User: The target is an HPr family phosphocarrier protein from Bacillota: MVSFDYKIKDSMGLHARPVGIMVKASAPYKHTKVTVTHNGASADGKRMFAILGLQVNQGETISVSVEGENEQELADAIRGIFQSENL

The starting binder is a nanobody: QVQLQESGGGLVQPGGSLRLSCAASGRTFNEDVSGWFRQAPGKGREFVASIFWDDDFPDYTDSVKGRFTISRDNAKNTMYLQMNNLKPEDTATYYCARFYPNPPMEPGPGQLHWGQGTQVTVSS

Structure prediction before any mutation:
């Protein structure tokens, strides 16, 4: 299992555009679980509505955990997406 | 205010088909996400399908893959769920949902909106 924390800089918080890119990037990894956690609440990282339902705002921190086949590759891709989207 | 109105539910025999529609009133935003949930009596509301604003990545719960197809017509601000090979376990109230981003001056990711629901009953 690989995990990292990410502090949200975007004024829209953890919003649909960067989440959508993450979900699309994660979908081909059928044997890898992605979990997004904020304040003890967890969402399946492959489900748009669950992630958006966390209601994470600017300045708050999420934890992303990736477990399974190619977990490091996918975790790196997700972190890169957040950075390139200026999340 | 965003309003969502489902239609197309009904009674159908096993193996039959239905097409649900969800018309949205109000403005279309670039980063909205649309989907369908369902609720059988005595159960919680469960995810069925979702589609991004650009139609390039539909997602489905496992039990409906290969039988249901989600789509949207942005010109009509309408989302659809084509349900084929229906089974008794698909019997539920089907709700459309849409996640709208907040206006530019408001912080935060947005708000989840629900329709009123349409009944689908699959019975011999």
């Amino acid at each position: 299992m690989v995990s990292f924390d990410y502090k949200i800089k975007d004024s829209m918080g953890l919003h649909a555009r960067p989440v959508g890119i993450m979900v699309k990037a994660s979908a081909p990894y059928k044997h890898t679980k992605v979990t997004v956690t904020h304040n003890g609440a967890s969402a399946d990282g492959k489900r748009m509505f669950a992630i958006l339902g966390l209601q994470v705002n600017q300045g708050e921190t999420i934890s992303v955990s990736v477990e399974g086949e190619n977990e490091q590759e996918l975790a790196d891709a997700i972190r890169g997406i957040f950075q390139s989207e200026n999340l | 205010q965003v309003q969502l109105q489902e239609s197309g539910g009904g009674l159908v025999q096993p193996g039959g088909s239905l097409r649900l529609s969800c018309a949205a009133s109000g403005r279309t935003f670039n980063e909205d996400v649309s989907g369908w949930f369902r609720q059988a009596p005595g159960k919680g509301r469960e995810f069925v399908a979702s589609i991004f604003w650009d139609d390039d990545f539909p997602d489905y719960t496992d039990s409906v893959k290969g039988r249901f197809t989600i789509s949207r017509d942005n010109a009509k601000n309408t989302m659809y769920l084509q349900m084929n090979n229906l089974k008794p376990e698909d019997t539920a109230t089907y709700y459309c949902a849409r996640f709208y981003p907040n206006p530019p001056m408001e912080p935060g990711p947005g708000q989840l909106h629900w329709g009123q629901g349409t009944q689908v009953t699959v019975s011999s």

Where do they meet?

Expert: On a mostly helical face of the target. Target F49 lies against binder V33, F37, S50, A97 and L112, and target L52 against binder F99. In CDR2, F52 and F57 cover the target helix around K24, while D56 and D59 form salt bridges with target K24 and R47. CDR3 residues 108 to 110 reach target loop residues S11, H15 and Q55.

Numbering is sequential along each chain, with no antibody scheme. All structures and outcomes here are computed, and none is measured.

User: What does G110P/Q111G do in CDR3?

Expert: It ranks far worse than the start. Binder G110 has a backbone hydrogen bond to target Q55, which Q111 only grazes, and the variant has no reliable pose. Proline restricts the backbone and lacks an amide hydrogen, so it may disrupt this arrangement, though the two substitutions are not separated.

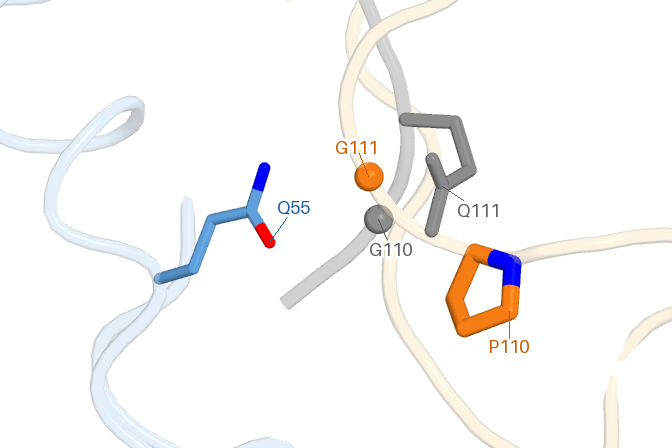
G110P/Q111G near target Q55, with old side chains gray, new ones orange and target residues blue. In every panel, a dashed line is a polar contact in that particular model; some don't hold up in repeat predictions, and the text doesn't count them.

User: And Y100S/L112F, in the same loop?

Expert: The modelled interface improves, and this becomes the working design. Binder L112 contacts target F49, whereas the larger F112 also reaches L52 and G53. Binder F47 and F99 gain contact with F49, although A97 loses its packing there and G108 loses its backbone hydrogen bond to target S11. Position 100 has no lasting contact either way. Fuller coverage of the hydrophobic patch is a plausible explanation, but Y100S may contribute indirectly.

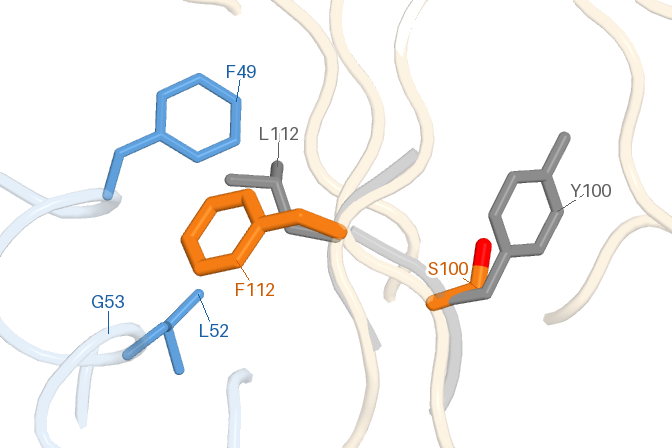
L112F/Y100S with target F49, L52 and G53.

User: How does F99M/P109A compare with that?

Expert: It is a much poorer predicted binder. In the working design, F99 rests on target F49 and L52, and P109 on target H15 and Q55. The variant cannot be placed with confidence. Replacing two rings with a flexible chain and a methyl group may loosen both contacts.

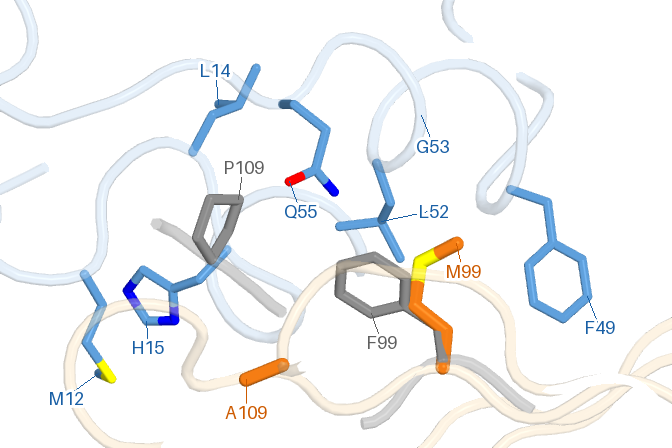
F99M/P109A laid onto the earlier pose, near target H15, F49, L52 and Q55.

User: What about F99Y/N102V?

Expert: It comes out far behind in the prediction. Binder Y99 still contacts target F49 and L52, and position 102 stays clear of steady contact. Binder P109 loses target H15, but E31 gains hydrogen bonds to H15 and the R17 backbone, and F52 reaches target A16. These shifts do not explain so large a drop.

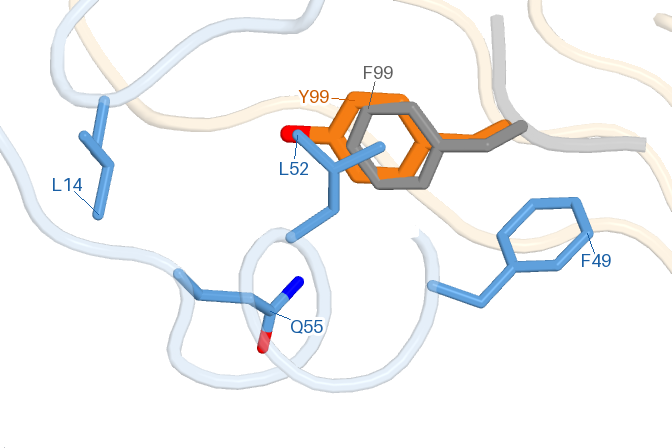
F99Y beside target L14, F49, L52 and Q55.

User: And F99Y paired with G108L?

Expert: This also ranks far worse. Binder G108 only brushes target M12 and N57, and with both substitutions no dependable pose emerges. Leucine may crowd the loop, and the tyrosine hydroxyl may suit the nonpolar patch at target F49 and L52 poorly. F99Y is common to this variant and the previous one, which casts suspicion on it without isolating it.

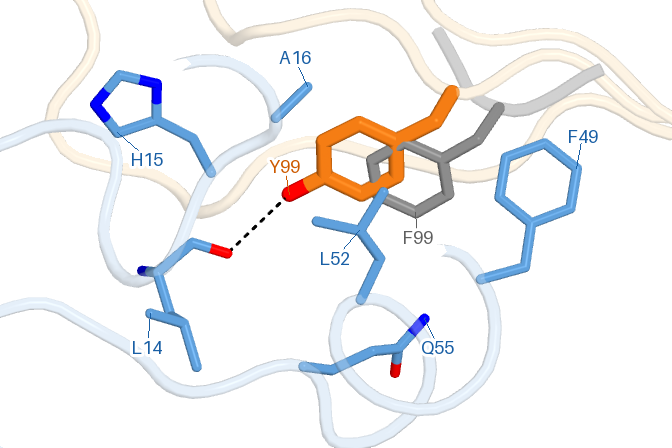
F99Y with target H15, A16, F49 and L52.

User: What happens with G35S/F57M/F112L?

Expert: The modelled interface deteriorates sharply, leaving the pose uncertain. In the working design, G35 in CDR1 lightly touches target F49, F57 lies on target K24 and A27, and F112 spans target F49, L52 and G53. Reverting to leucine may give up that wider coverage, but the starting design has a pose with L112, so the other substitutions probably matter too.

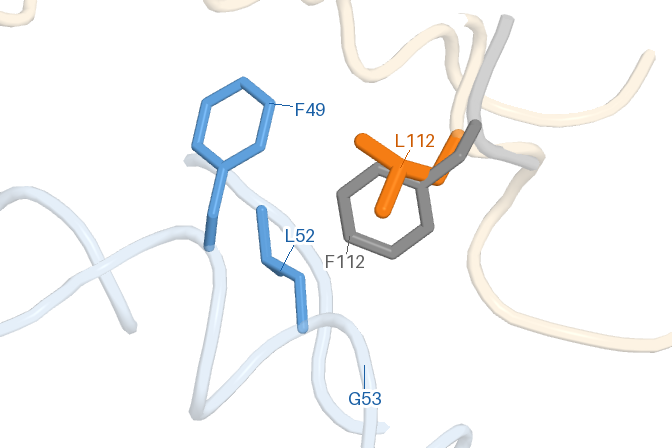
F112L next to target F49, L52 and G53.

User: How about F52L/F57S/F99M?

Expert: The combination is predicted to be very harmful. Binder F52 covers target G20, V23, K24 and M48, with F57 nearby and F99 on the target's F49 patch. The variant removes all three aromatic rings and has no credible placement, perhaps because too much nonpolar surface goes at once.

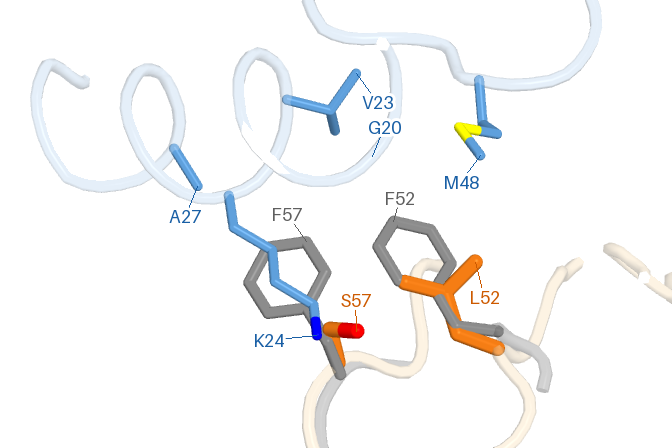
F52L/F57S laid onto the earlier pose, by target G20, V23, K24, A27 and M48.

User: And W53M/F57E/F99L?

Expert: It falls far behind the working design in the prediction, with no trustworthy pose. Before substitution, binder W53 touches target A16, F57 touches K24 and A27, and F99 touches F49 and L52. Glutamate could in principle pair with target K24, but nothing shows that here, and lost aromatic packing may outweigh it.

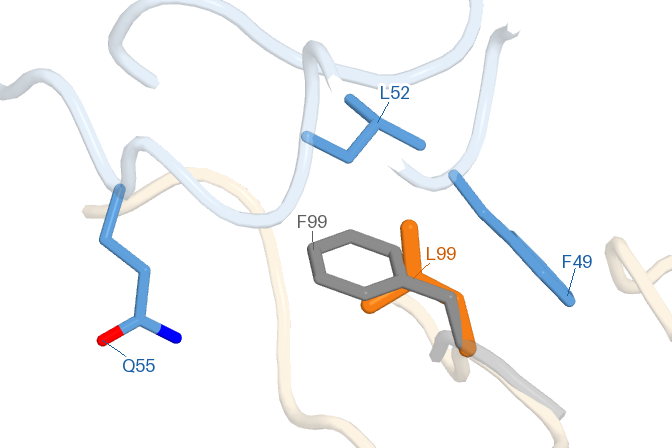
F99L near target F49, L52 and Q55.

User: What does F57S/P109K give?

Expert: A far poorer predicted binder, whose position on the target is unresolved. Serine offers little to replace binder F57 against target K24 and A27. Lysine puts a flexible, charged chain where the compact P109 meets target H15 and Q55. Either could be responsible.

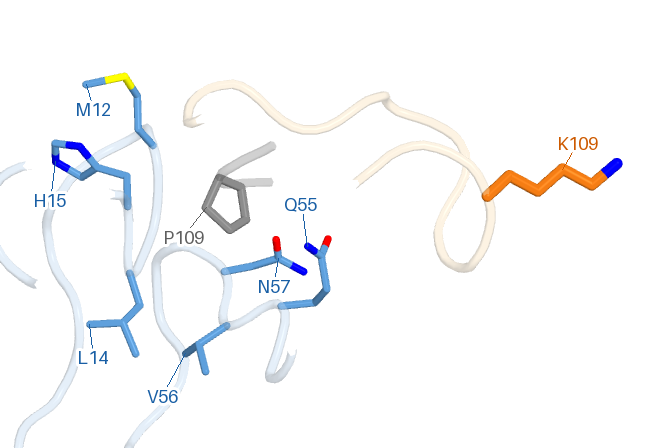
P109K laid onto the earlier pose, near target L14, H15 and Q55.

User: What about A97L/F99W/F112H in CDR3?

Expert: It ranks much worse. Binder L97 packs against target F49, which alanine only skims, and W99 adds target H15 and A16 to the phenylalanine's contacts. However, H112 makes only glancing contact with target F49, L52 and G53, where F112 sits firmly. The more polar histidine may suit this patch poorly, or the enlarged residues may displace it.

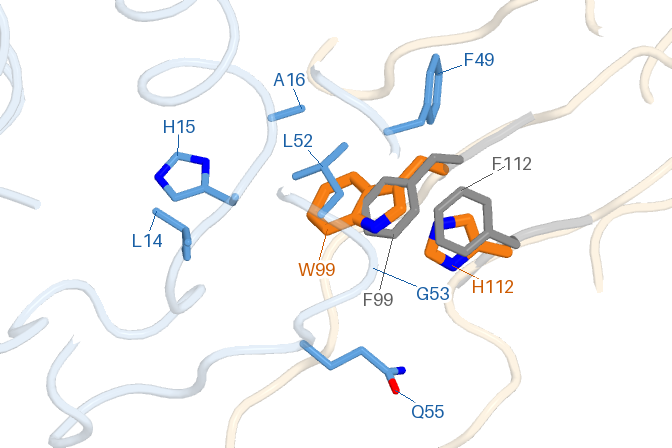
F99W/F112H with target H15, A16, F49, L52 and G53.

User: And A97I/P109R?

Expert: The modelled interface deteriorates badly. Binder I97 gains packing on target F49, while R109 keeps target Q55 but lacks proline's contact with H15. Binder V33 and F52 gain target A16, and P101 gains M12, but binder F47, F52 and F57 lose target R47, K24 and A27, respectively. This suggests a shifted fit. As in the previous variant, extra bulk at 97 adds a contact without a net predicted benefit.

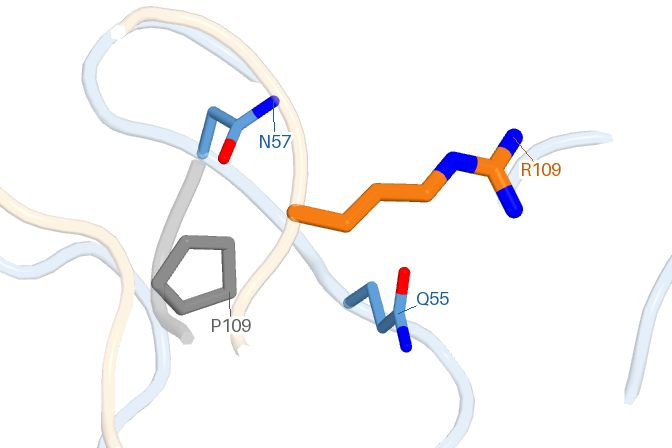
P109R near target Q55 and N57, with the old binder laid onto the new pose.

User: How does V33T/G110L fare?

Expert: It is predicted to be strongly harmful, and no pose is well supported. Threonine resembles valine in shape but brings a hydroxyl to where binder V33 meets target M48 and F49. Leucine at 110 may disturb the backbone that hydrogen bonds to target Q55, as proline may have done.

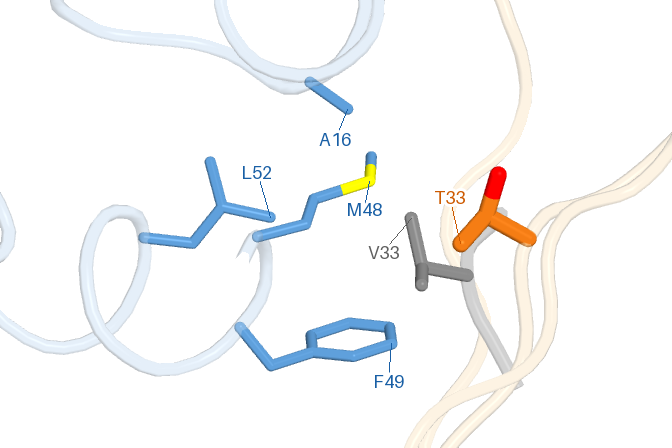
V33T beside target A16, M48, F49 and L52.

User: And D54S/G108Y?

Expert: It ranks far below the working design and lacks a convincing pose. Binder D54 is at the fringe of target K24, and G108 at the fringe of M12 and N57, so lost contacts explain little. As with G108L, the loop may need glycine's small size or backbone freedom.

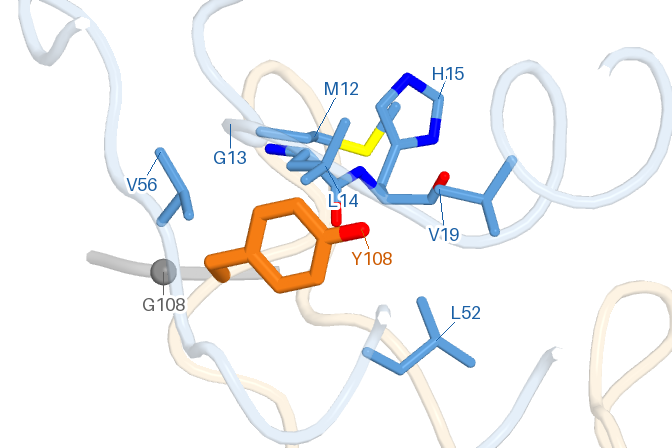
G108Y laid onto the earlier pose, near target M12, L14, H15 and V56.

User: What about S50V/F52Q/F99S?

Expert: It comes out far behind, and the prediction settles on no clear pose. Binder S50 sits against target F49, where valine might be cramped. Glutamine and serine replace the rings covering target G20, V23, K24 and M48, and F49 and L52, with polar groups that probably match these surfaces poorly.

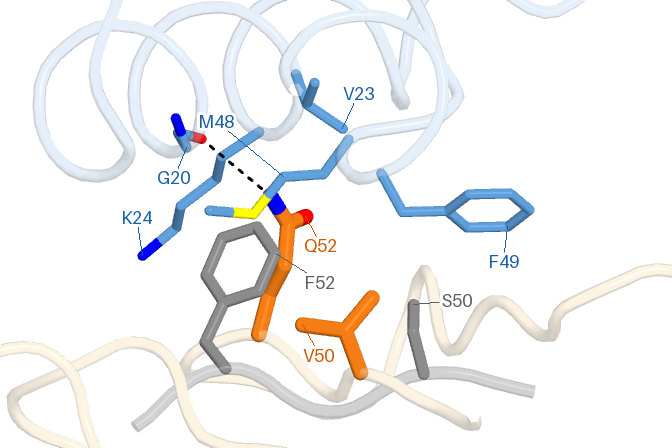
F52Q/S50V with target G20, V23, K24, M48 and F49.

User: And S34V/D54A?

Expert: This is a better predicted binder and becomes the working design. Binder V34, like serine, scarcely meets target F49, and A54 gives up a marginal contact with target K24. Elsewhere, binder V33 gains target L52, F52 gains A16, and G108 recovers its backbone hydrogen bond to S11. Binder E31, F52 and F57 lose packing on target R17, K24 and A27, respectively. The benefit looks indirect, perhaps through how the loops sit.

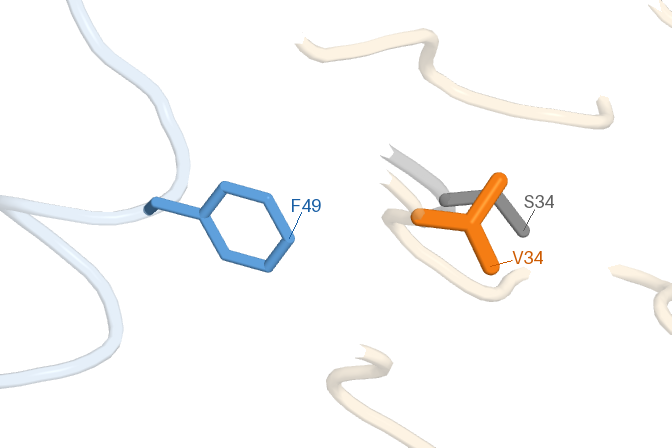
S34V near target F49.

User: What does T28I/D55L/F57L do on that background?

Expert: It comes out ahead in the prediction and is carried forward. Binder D55 trades a salt bridge with target K24 for leucine packing on G20 and I21, plus a backbone hydrogen bond to K24. Binder L57 contacts target G20, V23, K24 and M48, where F57 meets only K24. Binder F52 also gains target R17, and P109 gains L14, while position 28 has no steady contact either way.

The leucines plausibly fit the helix well, since G20 has no side chain and leaves room among nonpolar neighbors. Their individual effects are not separated.

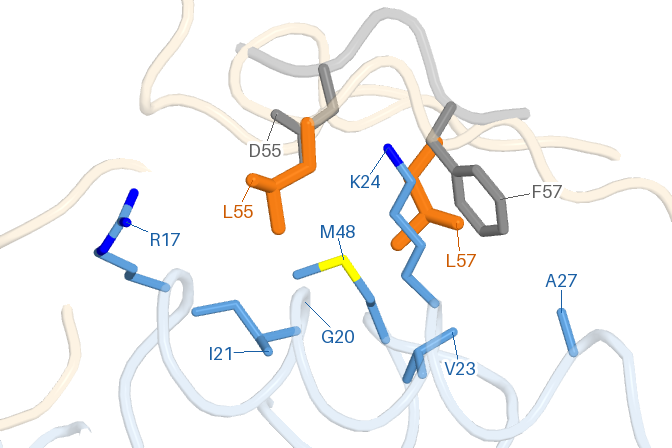
F57L/D55L against target G20, I21, V23, K24 and M48.

User: Which design is best overall?

Expert: That last variant, which ranks far better than the start and has a confidently predicted interface. It carries T28I/S34V/D54A/D55L/F57L/Y100S/L112F.

Its sequence is: QVQLQESGGGLVQPGGSLRLSCAASGRIFNEDVVGWFRQAPGKGREFVASIFWALDLPDYTDSVKGRFTISRDNAKNTMYLQMNNLKPEDTATYYCARFSPNPPMEPGPGQFHWGQGTQVTVSS

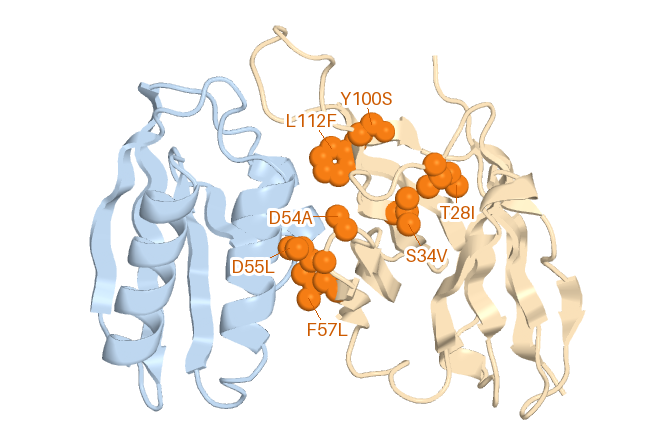
The final complex, with the target pale blue, the binder pale orange and side chains that differ from the start as orange spheres.

User: So what does this target want from a binder?

Expert: The predictions favor nonpolar coverage of two neighboring patches. Around target F49 and L52, that means phenylalanines at binder 99 and 112, supported by V33, F37, F47 and the small S50. Along the target helix from A16 to K24, and on nearby M48, it means binder F52 with leucines at 55 and 57.

At the edges, the best design keeps binder D59 paired with target R47, and the compact G108, P109 and G110 against the target loops, with backbone hydrogen bonds to S11 and Q55. A salt bridge to target K24 appears dispensable.

The predictions disfavor variants that replace F99 or residues 108 to 110, enlarge A97, or put polar side chains at binder 33, 52, 57 or 112. Every substitution comes with others, so these preferences are inferences from combinations.